# Changing an antibody Fv against an HPr family phosphocarrier protein

A phenylalanine at the start of a helix marks this site on the target, an HPr family phosphocarrier protein from *Bacillus mesophilus*. Leucine and valine extend a hydrophobic patch beside it, bordered by polar and charged residues.

Target sequence: MKSGRINAKDMVTIVQTANNFKSSIVLHVENKIVDVKSFLGLTVSLLSKSSPYKLEVHGDDEEVAKKEMKEAFKEYGIEVEV

Starting antibody Fv: VH: QVQLQESGPGLVKPSETLSLTCTVSGGSISNYRYSWGWIRQPPGKGLEWIGSIFSNEKTLYNPSLKSRVTISVDTSKNQFSLKMNSMTAADTAVYYCARGHLLRVIGPKNIETLVIDYWGQGTLVTVSS VL: QSALTQPPSVSGAPGQRVAISCTGSSANIGAGMGVHWYQQLPRTAPKLLIYGNSNRASGVPDRFSGSQSGTSASLVITGLQPEDEADYFCQSIDVDLIAVVFGTGTKVTVL

The predicted pose of the binder on its target:
Amino acid sequence: MKSGRINAKDMVTIVQTANNFKSSIVLHVENKIVDVKSFLGLTVSLLSKSSPYKLEVHGDDEEVAKKEMKEAFKEYGIEVEV
Amino acid sequence: QVQLQESGPGLVKPSETLSLTCTVSGGSISNYRYSWGWIRQPPGKGLEWIGSIFSNEKTLYNPSLKSRVTISVDTSKNQFSLKMNSMTAADTAVYYCARGHLLRVIGPKNIETLVIDYWGQGTLVTVSS
Amino acid sequence: QSALTQPPSVSGAPGQRVAISCTGSSANIGAGMGVHWYQQLPRTAPKLLIYGNSNRASGVPDRFSGSQSGTSASLVITGLQPEDEADYFCQSIDVDLIAVVFGTGTKVTVL
């Protein structure tokens, strides 16, 4: 069974990955901003079918964070632009 | 300083729709770090989350109430609202509006998603014939 | 069938220590969701007491402390004062319900 849909447990994994980094990590969805470190905020935003998603990362560890977050979203079928 | 004020009727007849509004002052309802919610407390009982609306206007609802609840926002008035259909005596409660802060995690394995940092004073809604 | 269970009441004399448990599950506290605590004085709205398991909100005395372990959390009041007589609620997020969940509430009585 192939599904592009992300579930709540997948959201926990994405949020936990984001929380490994000190950088600010936000996602732009439908011209709105959501904190990727917020479980409910991220969950409510990714129930939308809109695309594209734009990831914004700022901080001392931002280059590692950008790479890891892009891969984390991709594991669940979500393509983000960095 | 953020302040929340509930307004709406205190008495609702069975089967009718409850309509409450929360006016927010001292801060913008559009800030993505916050969500805006409704919580109720039957007299002498515990707290029950009804639902929340986020800055992108998406909503999450308590699954047990979802079929009869609508939360909406009016950004031009800095207000958000609750509508709850098909009221019964079991819905008699104090209704609070609240601000949820989408706080940062404390430590790498703690996920803080929402803490309620401001509560309205509450408004009693009685469902009676 | 609250997702978070608390004892209905605890009591202590002034100066004593009381502890309030908040028992959750792997779907909420055990999933790494933060636990927050609210104090509700008689006939008032709740107010934030502890957030993120152990952080005191502004103006909260250090005799209030919070902790989390496994699927449970605890609020401890040391040096119990008469003004601490109130209802206390824990709160978290449940990832299966995708919902804010509150504990069943605990009345603290000062003897």

All structures and binding outcomes here were computed predictions, with no experiment behind them. Binder residues are labelled HC (heavy chain) or LC (light chain) and numbered sequentially along each chain; unlabelled residues belong to the target. Each trial was built on, and compared with, the best design up to that point, called the parent sequence.

## Trial 1: HC Leu102→Thr

HC Leu102, in CDR-H3, only grazed Ser38. The sequence containing Thr was predicted to bind more tightly and became the parent sequence. Thr packed against Lys37, while HC Tyr32 gained a hydrogen bond to Ser24 and contact with Asp35. A small polar side chain probably suited this polar border better.

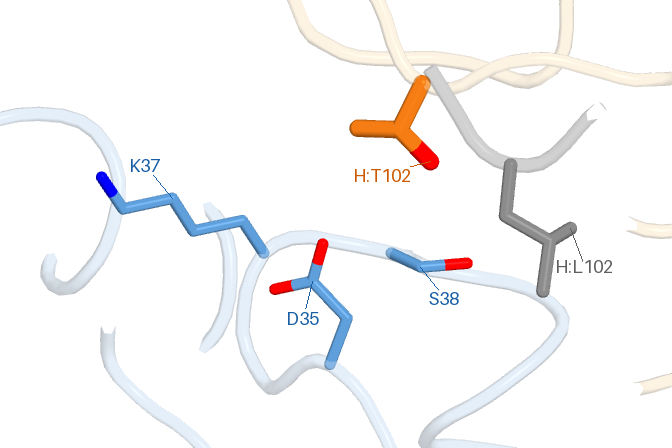
HC Leu102→Thr near Asp35, Lys37 and Ser38, with the old side chain gray, the new one orange and target residues blue. The close-ups each come from a single predicted structure, whose polar contacts are dashed; the text follows the consensus of the predictions, so the two can differ.

## Trial 2: HC Thr102→Leu + HC Arg104→Ile + HC Glu112→Asp

In CDR-H3, HC Thr102 packed against Lys37, HC Arg104 lay near that lysine's like charge, and HC Glu112 touched Asn19 and Lys37. The predicted outcome was no real change in binding, so the parent sequence stayed. Leu and Asp made only glancing contacts, and Ile made no lasting ones. Relief of charge repulsion may have offset lost packing, but the effects could not be separated.

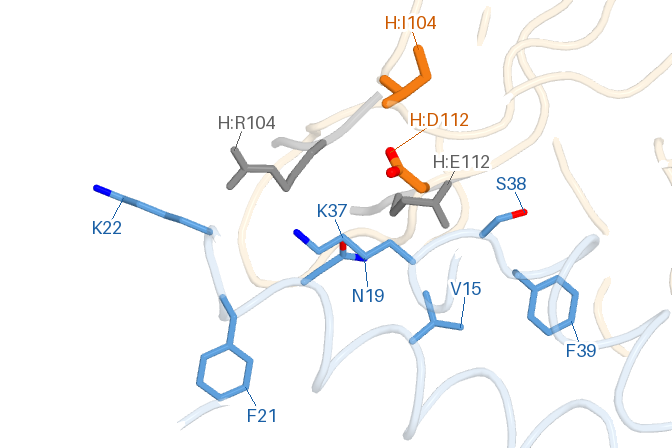
HC Glu112→Asp and HC Arg104→Ile, with target residues including Asn19 and Lys37.

## Trial 3: HC Lys58→Asn

HC Lys58, in CDR-H2, formed a salt bridge with Glu30 and lay against Val44 and Ser45. With Asn, the target was predicted to be bound about as well as before, and the change was not kept. Only the Val44 contact remained, suggesting that the salt bridge contributed little.

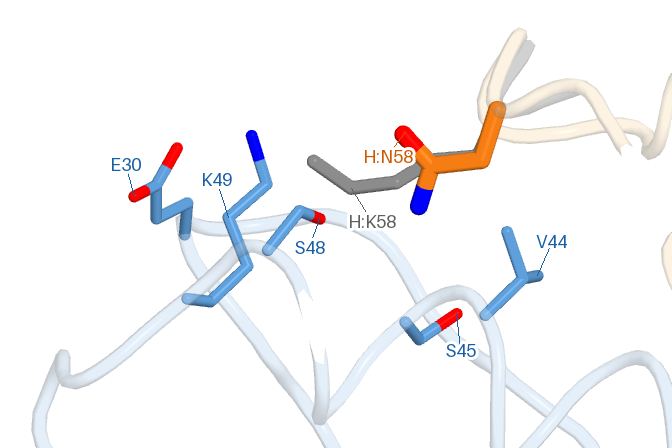
HC Lys58→Asn near Glu30, Val44 and Ser45.

## Trial 4: LC Ile93→Trp

LC Ile93, in CDR-L3, rested against Phe39 and Leu40. Following the change, the Fv was predicted to bind far more weakly, and Trp was rejected. The complex could not be modelled reliably, so the new contacts were unknown. The bulky indole may not have fitted Ile's space.

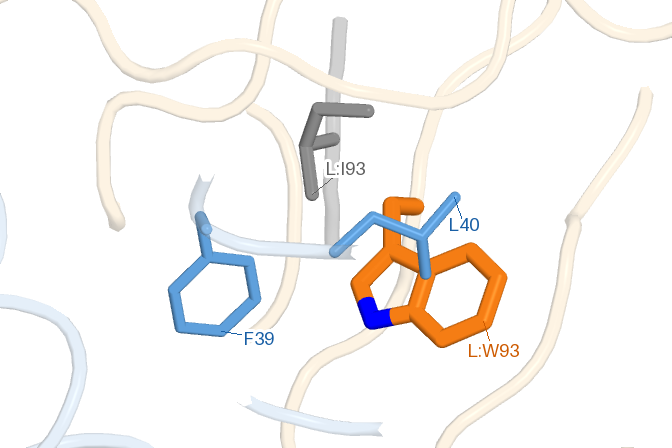
LC Ile93→Trp with Phe39 and Leu40.

## Trial 5: HC Leu114→Glu

HC Leu114, in CDR-H3, packed against Leu40. For predicted binding, Glu was beneficial, and it was carried forward. It kept the Leu40 contact and hydrogen-bonded to Ser38 and the Phe39 backbone; HC Glu112 also gained a salt bridge with Lys37. The first turn of a helix has unpaired backbone NH groups, which probably made this a good place for a carboxylate.

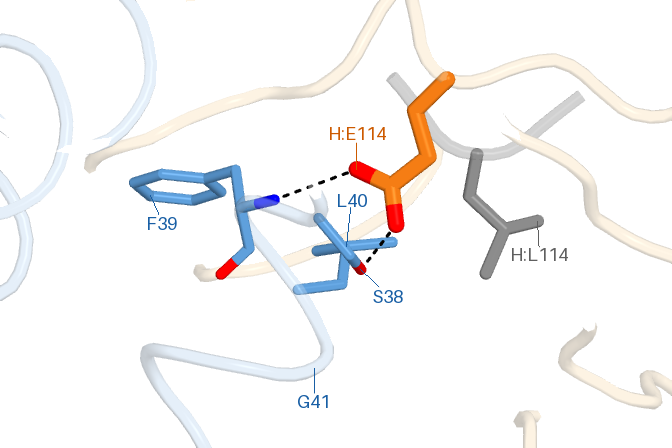
HC Leu114→Glu beside Ser38, Phe39, Leu40 and Gly41.

## Trial 6: HC Phe54→Gly

HC Phe54, in CDR-H2, covered Leu40, Gly41 and Val44. With Gly, the modelled complex was less stable, so Phe stayed. Gly made no lasting contact, and HC Glu114 lost its bond to the Phe39 backbone. Removing the ring probably left the hydrophobic helix face uncovered.

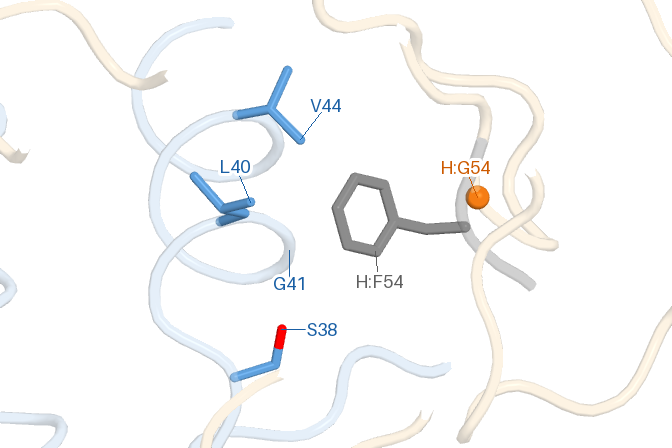
HC Phe54→Gly opposite Leu40, Gly41 and Val44.

## Trial 7: LC Ile93→Phe

LC Ile93 sat against Phe39 and Leu40 in the parent sequence. The sequence containing Phe was predicted to bind more loosely and was set aside. Phe touched both residues, but HC Arg33 lost a salt bridge with Asp35, and HC Glu112 lost contacts with Asn19 and Lys37. The larger ring may have shifted the Fv on the target.

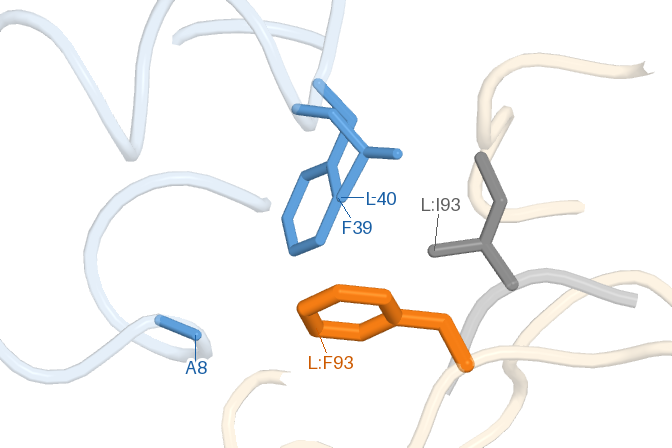
LC Ile93→Phe near Ala8, Phe39 and Leu40.

## Trial 8: LC Gly32→His

LC Gly32, in CDR-L1, just brushed Gln16. The computed outcome was essentially unaltered binding, and His was not adopted. It too only brushed Gln16, so this position seemed too peripheral for the added ring to matter.

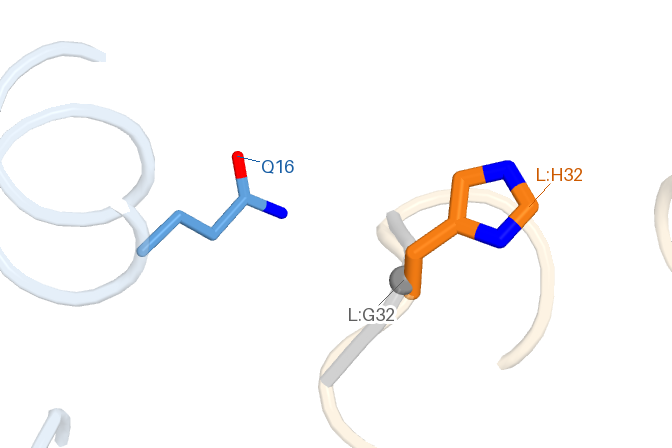
LC Gly32→His near Gln16.

## Trial 9: HC Ile111→Lys

HC Ile111, in CDR-H3, made slight contact with Asn19 and Asn20. With Lys, the target was predicted to be bound better, giving a new parent sequence. Lys made the same slight contacts, which did not explain the gain. A charged side chain may simply have suited these polar surroundings.

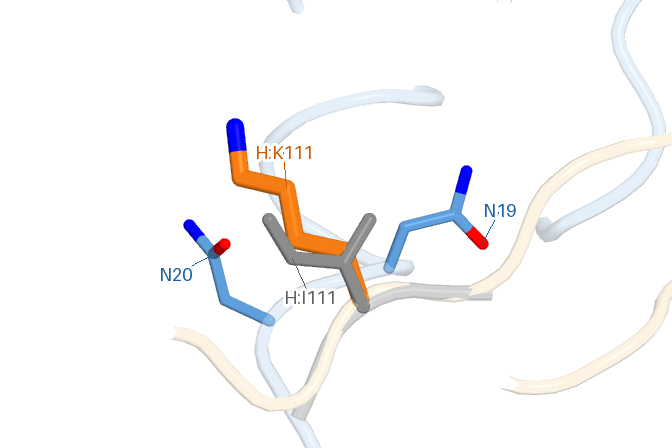
HC Ile111→Lys near Asn19 and Asn20.

## Trial 10: HC Phe54→Thr

The ring of HC Phe54 lay across Leu40, Gly41 and Val44. Carrying Thr, the Fv was expected to bind more weakly, and the change was dropped. Thr no longer reached Leu40 and only skimmed the other two. Like Gly, it was probably too small to cover the patch.

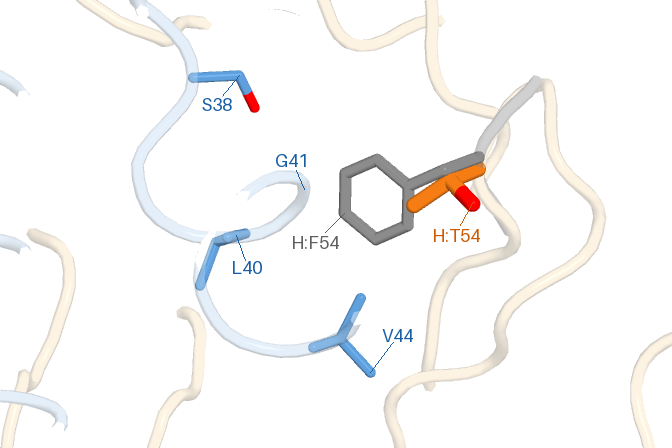
HC Phe54→Thr facing Leu40, Gly41 and Val44.

## Trial 11: LC Ile93→Met

LC Ile93 still contacted Phe39 and Leu40. For predicted binding, Met was harmful, so Ile remained. Met touched the same pair, leaving no obvious explanation in the contacts. Taken with Trp and Phe, this suggested that Ile's compact, branched shape mattered as well as its hydrophobicity.

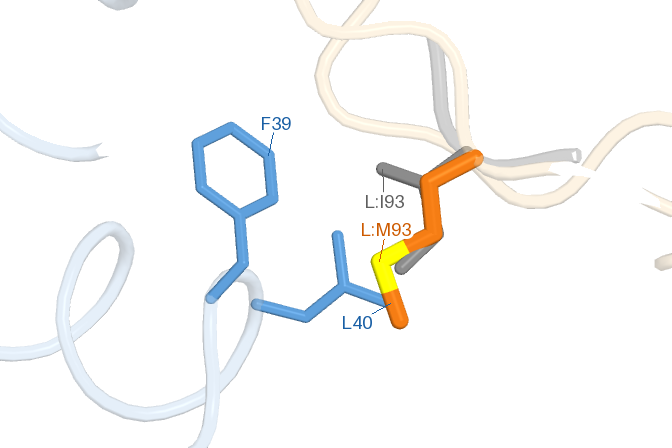
LC Ile93→Met beside Phe39 and Leu40.

## Trial 12: HC Tyr32→Arg

HC Tyr32, in CDR-H1, lay against Val26, Ile33 and Asp35 on the target's strands. With Arg, the complex was predicted to be less stable, and Tyr was retained. Arg kept the Val26 and Ile33 contacts but formed no salt bridge with Asp35. An aromatic ring probably suited those two nonpolar residues better than a flexible, charged chain.

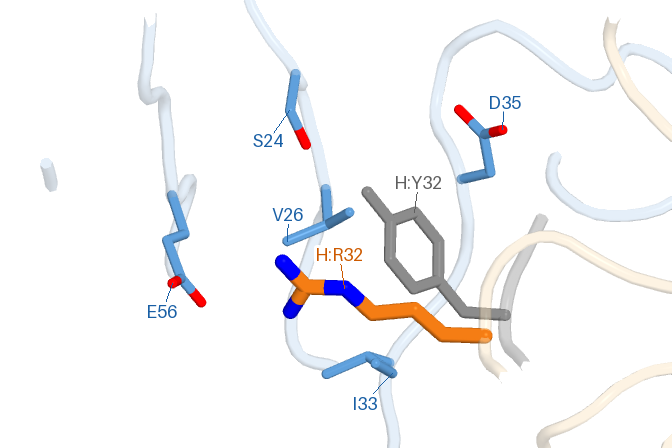
HC Tyr32→Arg near Val26, Ile33 and Asp35.

## Trial 13: HC Phe54→Arg

HC Phe54 packed against the helix at Leu40, Gly41 and Val44. The sequence containing Arg was predicted to bind more loosely and was discarded. Arg hydrogen-bonded to Ser38 and touched Gly41, but lost Leu40 and Val44. As with Gly and Thr, lost hydrophobic packing was the likely cost, and a new hydrogen bond did not repay it.

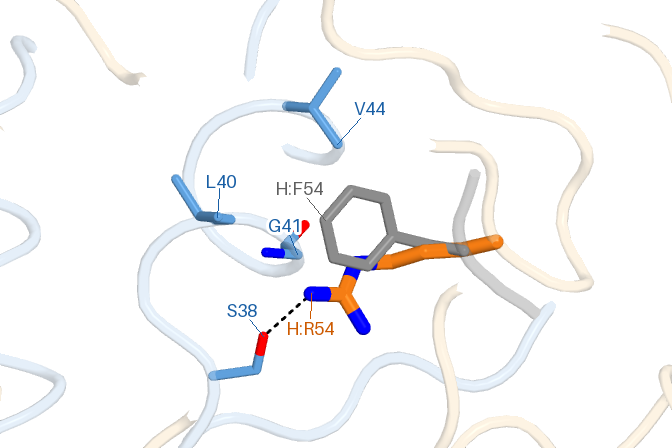
HC Phe54→Arg with Ser38, Leu40, Gly41 and Val44.

## Trial 14: HC Leu60→Phe

HC Leu60, in CDR-H2, touched Leu40 and Val44. The predicted outcome was a loss of binding, so Leu stayed. Phe kept both contacts and HC Lys58 gained a hydrogen bond to Ser48, neither of which accounted for the loss. The rigid ring may have fitted less comfortably.

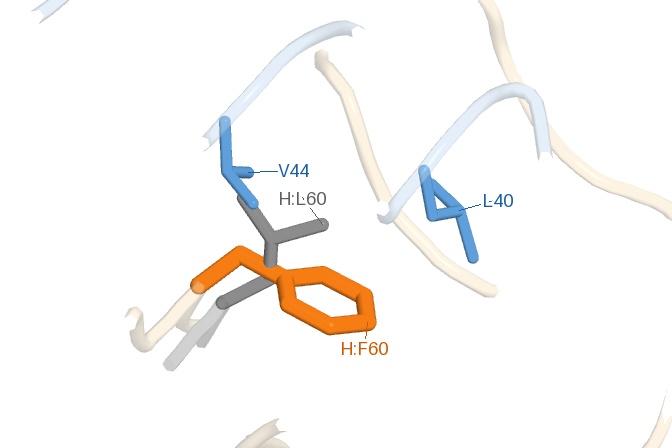
HC Leu60→Phe against Leu40 and Val44.

## Trial 15: HC Glu112→Arg

HC Glu112 made a backbone hydrogen bond with Asn19 and both packed and formed a salt bridge with Lys37. With Arg, the target was expected to be bound about equally well, and the parent sequence stood. The backbone bond and packing survived, although like charges now faced each other. New polar contacts elsewhere, including a salt bridge from HC Glu57 to Lys32, may have compensated.

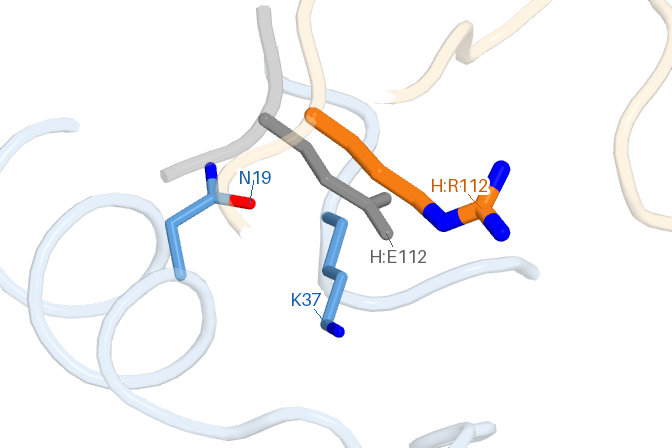
HC Glu112→Arg near Asn19 and Lys37.

## Trial 16: HC Thr59→Ala

HC Thr59, in CDR-H2, hardly reached Val44. Following the change, the Fv was predicted to bind about as strongly as before, and Thr was kept. Ala was just as marginal a contact, suggesting that this side chain did little at the interface.

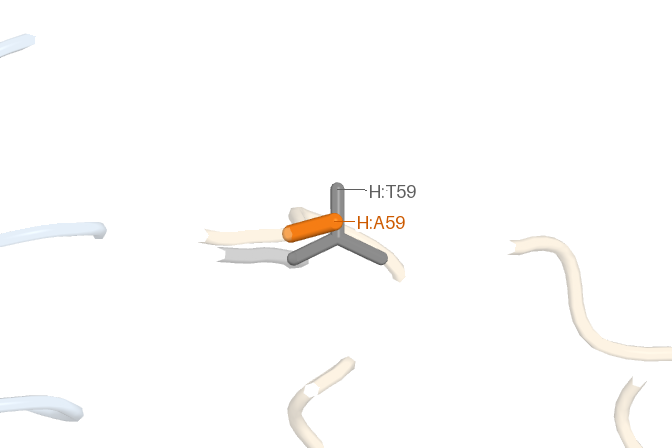
HC Thr59→Ala, with no target residue near enough to be drawn.

## Trial 17: HC Asn56→Leu + HC Lys58→Arg + LC Asp96→Trp

In CDR-H2, HC Asn56 touched Lys32 and hydrogen-bonded to Ser45, while HC Lys58 paired with Glu30 and touched Val44. LC Asp96, in CDR-L3, had no lasting target contact. For predicted binding, the combination was beneficial, and all three changes were kept.

Arg hydrogen-bonded to Ser45 and the Val29 backbone, and packed against Val29, Lys32, Val44, Ser45 and Lys49. Leu only grazed Lys32, and Trp only grazed Ala8. Arg's reach and multiple hydrogen-bond donors offered a plausible explanation, but no change was tested alone, so none could be credited.

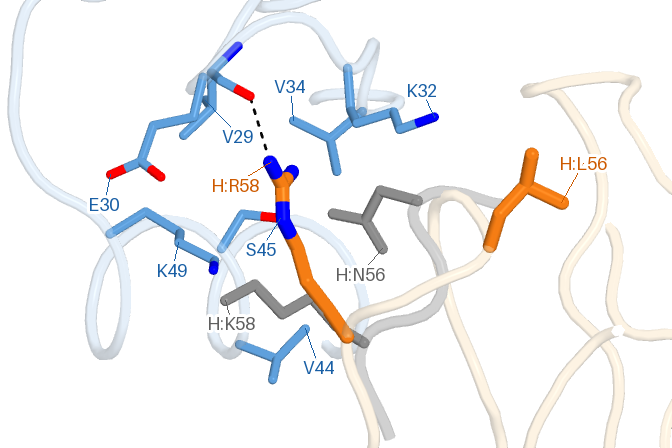
HC Lys58→Arg and HC Asn56→Leu, with target residues including Val29, Lys32, Val44 and Ser45.

## The resulting design

The best design combined HC Asn56→Leu + HC Lys58→Arg + HC Leu102→Thr + HC Ile111→Lys + HC Leu114→Glu + LC Asp96→Trp. It was predicted to bind far better than the starting Fv, and its interface was modelled with confidence.

Final sequence: VH: QVQLQESGPGLVKPSETLSLTCTVSGGSISNYRYSWGWIRQPPGKGLEWIGSIFSLERTLYNPSLKSRVTISVDTSKNQFSLKMNSMTAADTAVYYCARGHTLRVIGPKNKETEVIDYWGQGTLVTVSS VL: QSALTQPPSVSGAPGQRVAISCTGSSANIGAGMGVHWYQQLPRTAPKLLIYGNSNRASGVPDRFSGSQSGTSASLVITGLQPEDEADYFCQSIDVWLIAVVFGTGTKVTVL

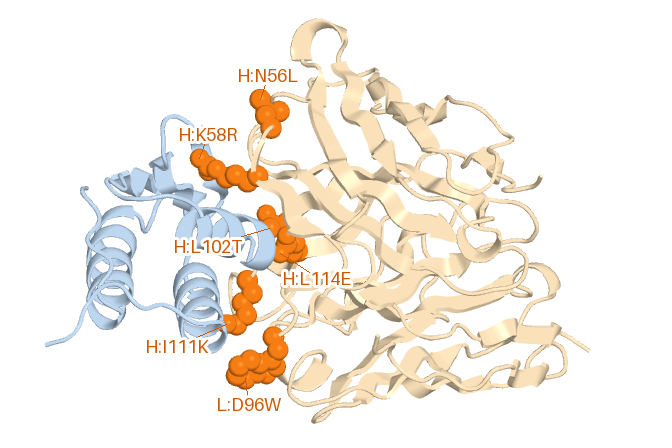
The whole final complex, with the target pale blue, the binder pale orange and side chains that differ from the start as orange spheres.

## What this target wants from a binder

The predictions favored close hydrophobic coverage of Phe39, Leu40, Gly41 and Val44, provided by HC Phe54, HC Leu60 and LC Ile93. They also favored the aromatic HC Tyr32 over Val26 and Ile33.

Around that core, they favored polar side chains: a carboxylate at HC 114 for Ser38 and the start of the helix, a small threonine at HC 102 near Asp35 and Lys37, and lysine at HC 111 near Asn19. HC Arg58 spanned strand and helix, though it was favored only as part of a combination. The salt bridges made by HC Lys58 and HC Glu112 appeared dispensable.

The changes to avoid, by these predictions, were small or charged residues at HC 54, arginine at HC 32, phenylalanine at HC 60, and aromatic rings or methionine at LC 93.